Stepwise redesign of a nanobody against lethal(3)malignant brain tumor-like protein 3

The target is lethal(3)malignant brain tumor-like protein 3, shown here as a stretch that may be a single domain of it.

Target sequence: MKLEVVDPRVPFLIRVASISEVKGHQVRVSFDGWPDELAVWMDDDSPDIHPVGWCLKTGHPLEPPLSEYHWV

Starting nanobody, with residues in both chains numbered sequentially as shown: QVKLEESGGGLVQAGGSLRLSCAASGSTGSIALMGWFRQAPGKEREFVADILTRDDKTYYADSVKGRFTIYRDNYKNTVYLQMNSLKPEDTAVYYCNAATSQEPSSYWGQGTQVTVSS

Predicted complex (target, then binder):
């Protein structure tokens, strides 16, 4: 399931992410195409976790996933 | 606005070394993250390494750990990628990327070709 999550290293960016694990009320957020060492555990109600379409609705820029760049 | 200009690409034999440079110009004070990505023919663009400007903390793709080193020169707003022990599978166009706290929040360079012959 895809999500739109604030990057904790660069909090003005929102990136495409997925949940890779769940433990109690915490979720492990992995950023699509980024190293696994950058995955973070977050509370499942964190204000930094947004559903797909949140950036489009609010007007906040969404950083494109690396899969958007195609070979020429 | 930020402009990124890559250099240092070229042809090298397997086992060789290259150093890539990316010079940032313009409103560079807003840059929080600089990094390198690469894209080989028929493949998606992939992360190589990045560095945080606040504390110089670095992150690497597993495929390059121990072979590549990212570092920067605060003085010139330049990030470097030292590439050692190059393999043919490192052949790609290498792109510099910067994340900024102002719109647009992300910038890409034009790319520099690295070709590693066997």
């Amino acid at each position: 399931m895809k999500l739109e999550v604030v990057d904790p290293r660069v909090p003005f960016l929102i990136r495409v992410a997925s949940i890779s694990e769940v433990k109690g009320h915490q979720v492990r957020v992995s950023f699509d195409g980024w190293p696994d060492e950058l995955a973070v555990w977050m509370d499942d109600d964190s204000p930094d976790i947004h559903p797909v379409g949140w950036c489009l609705k609010t007007g906040h820029p969404l950083e494109p996933p690396l899969s958007e760049y195609h070979w020429v | 606005q930020v402009k990124l200009e890559e250099s240092g690409g070229g042809l090298v034999q397997a086992g060789g070394s290259l150093r890539l440079s990316c010079a940032a110009s313009g409103s560079t004070g807003s840059i929080a993250l600089m990094g390198w990505f690469r894209q080989a023919p028929g493949k998606e663009r992939e992360f190589v390494a990045d560095i945080l400007t606040r504390d110089d903390k670095t992150y690497y793709a597993d495929s390059v750990k121990g072979r590549f080193t990212i570092y920067r020169d605060n003085y010139k707003n330049t990030v470097y990628l030292q590439m050692n022990s190059l393999k043919p599978e490192d052949t790609a166009v290498y792109y510099c990327n910067a994340a900024t706290s102002q719109e647009p929040s992300s910038y890409w360079g034009q790319g520099t070709q690295v070709t590693v012959s066997s």

Every structure and every binding outcome below is computed by structure prediction; none has been measured.

The first step is Asp50Glu, in CDR2 of the binder. Asp50 forms a salt bridge with the target's Arg9. The predicted verdict on Asp50Glu is sharply reduced binding, and the starting nanobody remains the working design. The model finds no reliable placement for Glu50, so no new contacts can be read. Glutamate keeps the negative charge but is longer, which suggests that size matters here as well as charge.

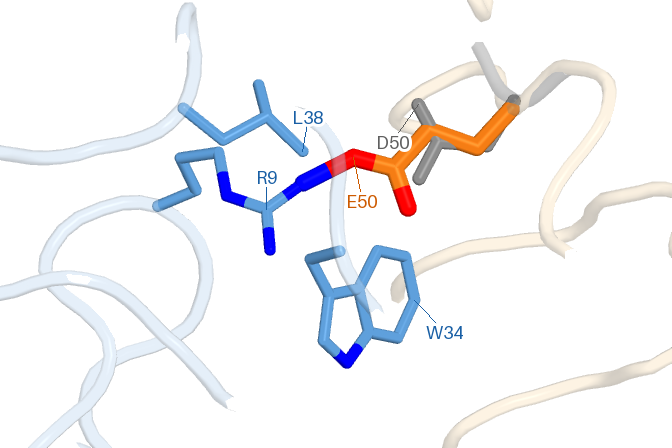
Close-up of Asp50Glu near target residues Arg9, Trp34 and Leu38, with the old side chain gray, the new one orange and the target blue. In every panel, a dashed line is a polar contact in that particular model; the text counts only contacts that most of the models share.

The next step is Ser105Tyr, in CDR3. Ser105 hydrogen-bonds to Glu63 of the target. Versus the working design, the Ser105Tyr variant is predicted to be about an equally good binder, and it is not carried forward. Tyr105 lies against the target's Phe12, Leu13, His60 and Pro61, but the hydrogen bond to Glu63 is gone. The broader aromatic contact probably just offsets that loss.

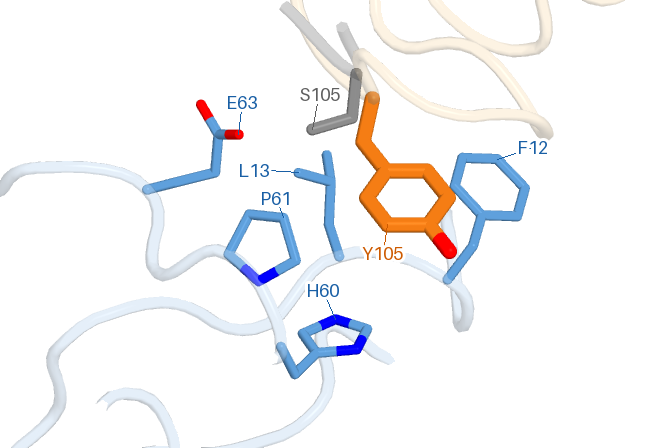
Close-up of Ser105Tyr with target residues Phe12, Leu13, His60, Pro61 and Glu63.

The following step joins three replacements, Leu52Glu/Ala99Trp/Thr100Trp. Leu52, in CDR2, rests on the target's Arg9, while Ala99 and Thr100, in CDR3, make only slight contacts around Phe12. With all three applied, binding to the target is expected to be reduced, and the working design stays as it was. Glu52 does gain a salt bridge with Arg9, and Trp99 reaches Val10, Leu13, Arg15 and Trp34, but Trp100 adds little. Meanwhile the binder's Tyr59 loses Arg9 and its Ser101 loses Phe12. The new bulk may disturb neighboring contacts, though no single replacement can be blamed.

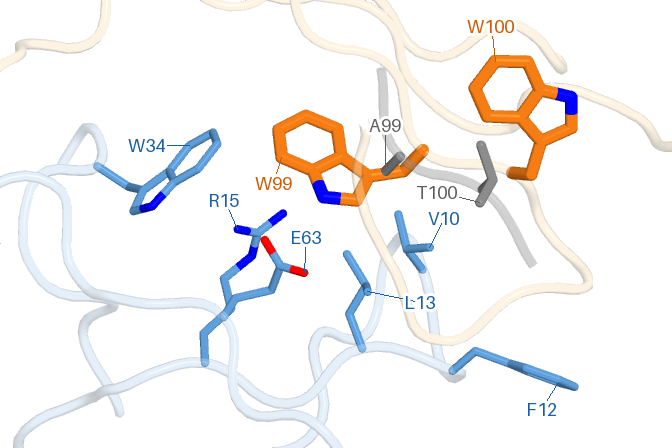
Close-up of Ala99Trp and Thr100Trp with target residues Val10, Phe12, Leu13, Arg15, Trp34 and Glu63.

Tyr59Asn comes next, in CDR2. Tyr59 lies across Arg9 and Leu38 of the target. The predicted verdict on Tyr59Asn is sharply reduced binding, so the working design is unchanged. Asn59 has no dependable modelled position. Asparagine is smaller and lacks the aromatic ring, so it probably cannot replace the broad surface that tyrosine offers both residues.

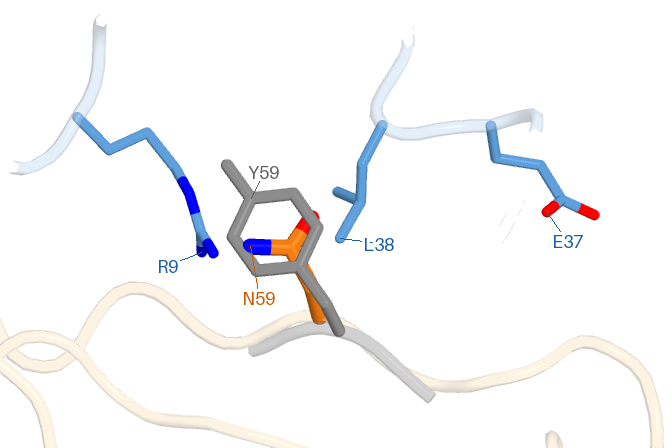
Close-up of Tyr59Asn with target residues Arg9, Glu37 and Leu38.

The next step combines Asp50Val/Ser105Gly/Ser106Val. Asp50 holds its salt bridge with the target's Arg9, and the two CDR3 serines each hydrogen-bond to Glu63. Versus the working design, this variant is predicted to be much the weaker binder, and it is set aside. The model gives no trustworthy contacts for the new residues. Valine and glycine side chains can supply neither the charge nor the hydrogen bonds of the originals, a likely cost, but the step cannot divide the loss among the three.

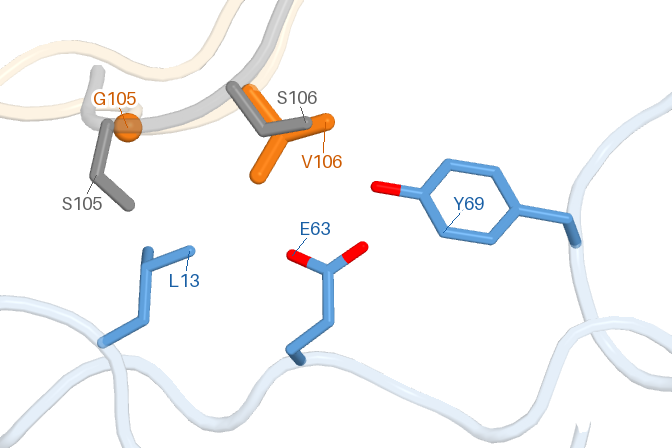
Close-up of Ser105Gly and Ser106Val with target residues Leu13, Glu63 and Tyr69.

Ser101Trp follows, in CDR3, where Ser101 touches the target's Phe12. With Ser101Trp applied, binding to the target is expected to be greatly reduced, and the working design is kept. No settled contacts are modelled for Trp101. Tryptophan is far larger than serine, so crowding is a plausible cause, even though an aromatic partner for Phe12 might look attractive on paper.

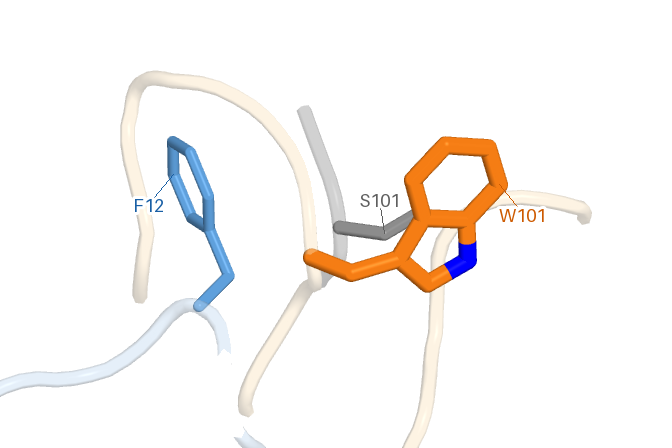
Close-up of Ser101Trp with target residue Phe12.

The next step is Asp50Ser, which again concerns the salt bridge from CDR2 to the target's Arg9. The predicted verdict on Asp50Ser is sharply reduced binding, and the working design does not change. Ser50 cannot be placed with confidence. Serine is small and polar but uncharged, so it probably leaves the positive charge of Arg9 without its partner.

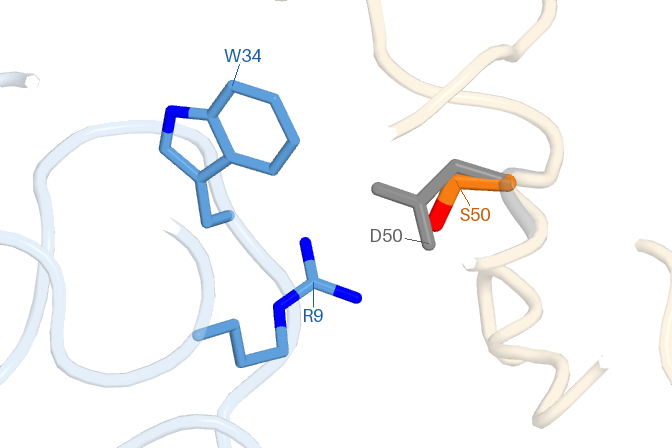
Close-up of Asp50Ser, laid onto the earlier design's pose, with target residues Arg9 and Trp34.

Ala32Thr/Leu33Ile/Tyr59Asn are then made together. In CDR1, Ala32 touches the target's Phe12 and Leu33 touches Val10; in CDR2, Tyr59 covers Arg9 and Leu38. Versus the working design, this variant is predicted to be much the weaker binder, and it is not adopted. None of the three new residues has a reliable modelled contact. Tyr59Asn alone already gives a large predicted loss, so it may account for much of this one; the effects of Ala32Thr and Leu33Ile remain unknown.

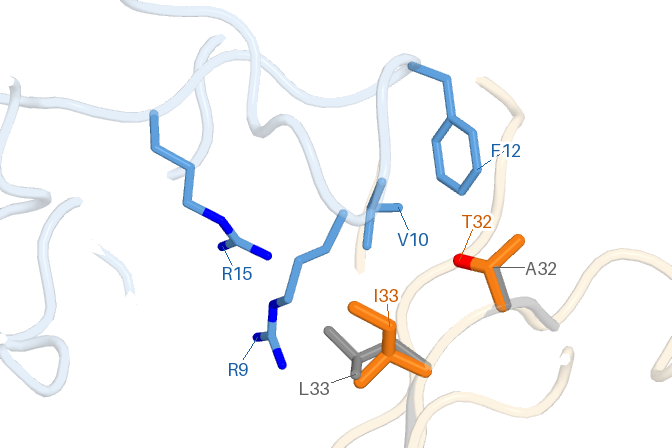
Close-up of Ala32Thr and Leu33Ile, laid onto the earlier design's pose, with target residues Arg9, Val10, Phe12 and Arg15.

Asp50Gln is the next step, once more at the residue paired with the target's Arg9. With Asp50Gln applied, binding to the target is expected to be greatly reduced, and the working design stands. The position of Gln50 is too uncertain to interpret. Glutamine is polar but neutral, and also longer than aspartate, so it probably fails to reproduce either the charge or the size of the original.

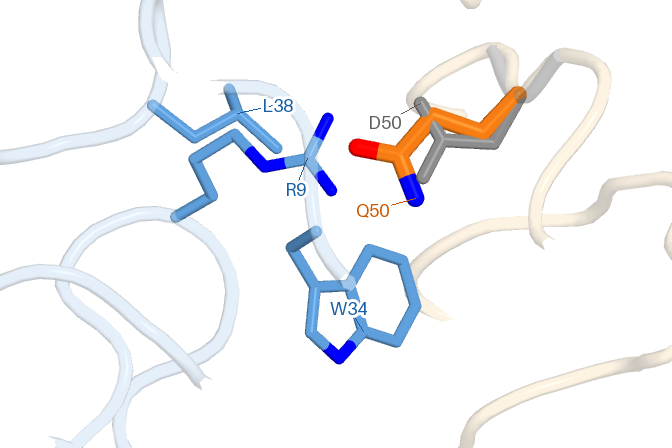
Close-up of Asp50Gln, laid onto the earlier design's pose, with target residues Arg9, Trp34 and Leu38.

The next step is Leu33Arg, in CDR1. Leu33 makes a nonpolar contact with Val10 of the target. The predicted verdict on Leu33Arg is sharply reduced binding, and the working design is retained. No firm contacts can be assigned to Arg33. A positive charge beside nonpolar Val10, and close to the target's own Arg9, is likely to be unfavorable.

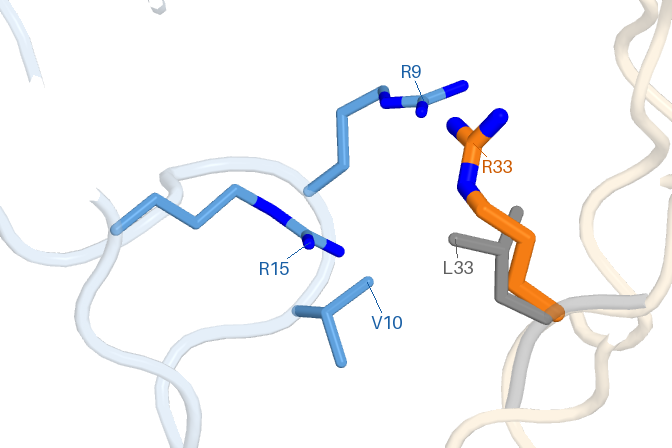
Close-up of Leu33Arg, laid onto the earlier design's pose, with target residues Arg9, Val10 and Arg15.

Tyr59Arg/Thr100Val/Ser101Met are tried next. Tyr59 covers the target's Arg9 and Leu38, Thr100 only grazes Phe12, and Ser101 sits against Phe12. Versus the working design, this variant is predicted to be much the weaker binder, and it goes no further. The new side chains have no dependable placement. Arg59 would bring like charge toward Arg9, a probable penalty, but the separate contributions are not resolved.

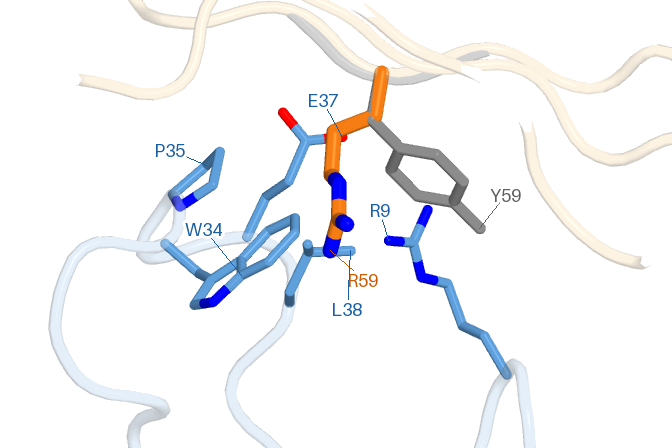
Close-up of Tyr59Arg, laid onto the earlier design's pose, with target residues Arg9, Trp34, Pro35, Glu37 and Leu38.

The next step is Leu33Tyr/Tyr59Asn/Ala99Leu. Leu33 touches the target's Val10, Tyr59 covers Arg9 and Leu38, and Ala99 makes faint contacts with Val10, Phe12 and Leu13. With these replacements applied, binding to the target is expected to be greatly reduced, and the working design persists. Again the model offers no trustworthy new contacts. Loss of the Tyr59 ring is a likely contributor, given the result for Tyr59Asn alone, while the other two replacements cannot be judged.

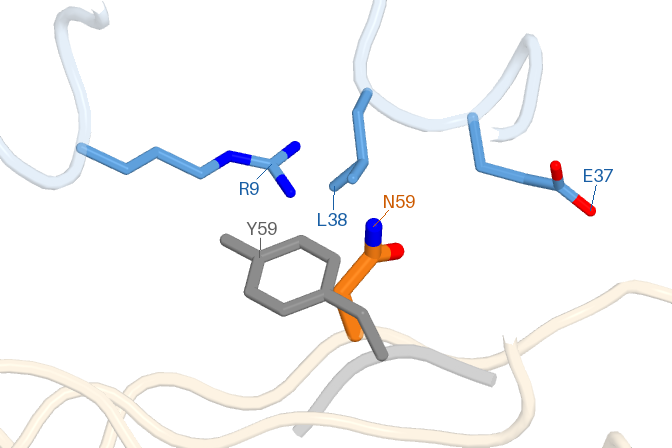
Close-up of Tyr59Asn with target residues Arg9, Glu37 and Leu38.

Pro104Leu follows, in CDR3. Pro104 has no lasting contact with the target. The predicted verdict on Pro104Leu is improved binding, and this variant becomes the working design. Leu104 now meets the target's Phe12, His60 and Pro61. Nearby, Ala99 touches Phe12 and Leu13, and the backbone of Ser106 gains a hydrogen bond to Glu63. A nonpolar side chain probably suits the surface offered by Phe12 and Pro61.

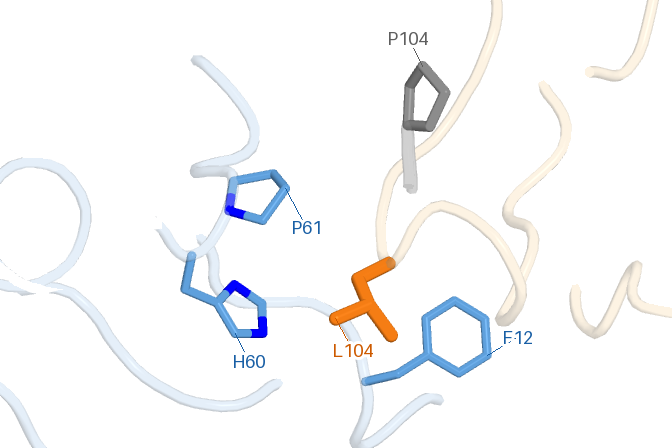
Close-up of Pro104Leu, with the old binder laid onto the new pose, and target residues Phe12, His60 and Pro61.

On that background comes Ser105Arg. Ser105 now has only weak contacts with the target's Phe12, Leu13, Pro61 and Glu63. Versus the working design, the Ser105Arg variant is predicted to be the stronger binder, and it is carried forward. Arg105 rests on Pro61. Tyr105 also reached Pro61 without a predicted gain, though in an earlier background, so that contact alone is a thin explanation. Positive charge near acidic Glu63 may help, but no salt bridge is modelled.

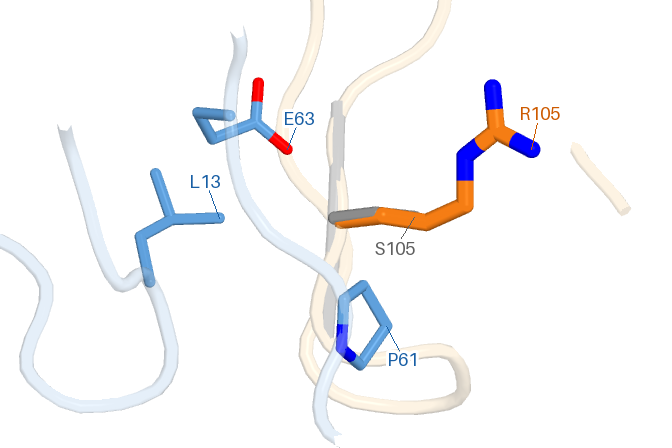
Close-up of Ser105Arg with target residues Leu13, Pro61 and Glu63.

The next step is Thr100Leu/Ser101Gly/Leu104Val, all in CDR3. Thr100 barely meets the target's Phe12, Ser101 rests on it, and Leu104 touches Phe12, His60 and Pro61. With the three applied, binding to the target is expected to be enhanced, and the variant becomes the working design. Val104 keeps His60 and Pro61 but gives up Phe12, Gly101 only grazes Phe12, and Leu100 has no steady target contact. Elsewhere, the binder's Leu33 gains Arg9, and Ala99 exchanges Phe12 and Leu13 for Val10. The contacts do not clearly explain the gain, nor show which replacement supplies it.

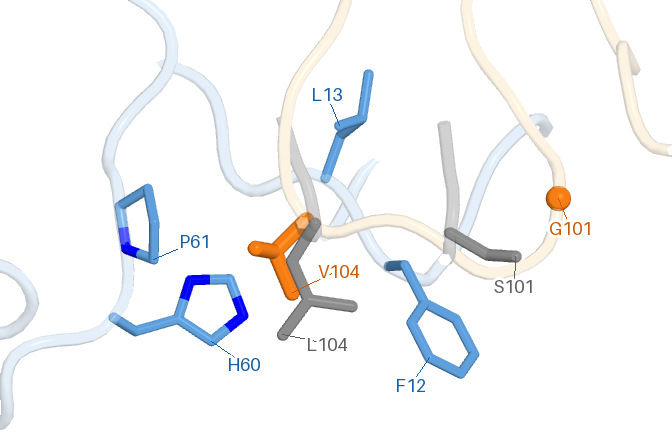
Close-up of Ser101Gly and Leu104Val with target residues Phe12, Leu13, His60 and Pro61.

Leu33Ile/Val104Leu/Ser106Asn are then combined. Leu33 touches the target's Arg9 and Val10, Val104 touches His60 and Pro61, and Ser106 hydrogen-bonds to Glu63 through both backbone and side chain. The predicted verdict on this combination is sharply reduced binding, and the working design is left as it was. The new residues have no reliable modelled contacts. Disturbing the Ser106 link to Glu63 is one possible cause, but nothing here isolates it.

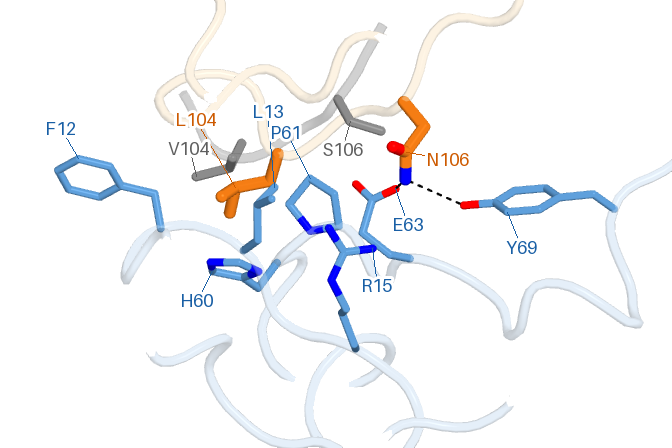
Close-up of Val104Leu and Ser106Asn with target residues Phe12, Leu13, Arg15, His60, Pro61, Glu63 and Tyr69.

The best design overall is therefore the one carrying Thr100Leu/Ser101Gly/Pro104Val/Ser105Arg relative to the start, and it is predicted to bind far better than the starting nanobody.

Final sequence: QVKLEESGGGLVQAGGSLRLSCAASGSTGSIALMGWFRQAPGKEREFVADILTRDDKTYYADSVKGRFTIYRDNYKNTVYLQMNSLKPEDTAVYYCNAALGQEVRSYWGQGTQVTVSS

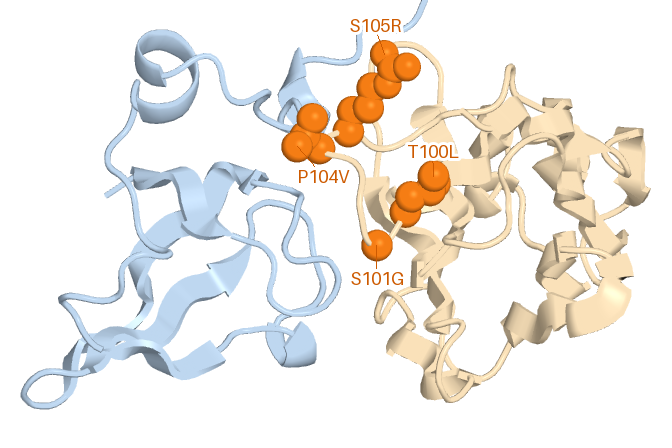
The whole final complex, with the target pale blue, the binder pale orange and the side chains that differ from the start shown as orange spheres.

For this target, the predictions favor a binder that keeps Asp50 opposite the target's Arg9. Glutamate, serine and glutamine each fail there alone, so both negative charge and compact size appear to matter. Position 59 favors tyrosine, whose ring covers Arg9 and Leu38; asparagine fails alone, and arginine fails in a combination. Position 33 favors leucine against Val10. Arginine is strongly disfavored, while isoleucine and tyrosine appear only in failed combinations and remain unresolved.

In CDR3, position 101 should stay small: tryptophan fails alone, whereas glycine is tolerated within an improved combination. Position 104 favors a nonpolar side chain facing His60 and Pro61. Leucine improves on proline, and valine belongs to the best design, but their relative merit is not isolated. Arginine is favored at 105, for reasons the contacts only partly show. Ser106 is best kept for its hydrogen bonds to Glu63, with the caution that it was replaced only alongside other residues. Large aromatic additions at 99 and 100 are not supported, since more contact there came with weaker predicted binding.

The framework contacts were never varied, so their value is inferred from the model alone. Phe37 and Phe47 sit against the target's Trp34, Trp108 meets Tyr69, and Lys65 pairs with Glu37. Keeping these nonpolar and charged partners in place while adjusting CDR3 is the course the predictions favor.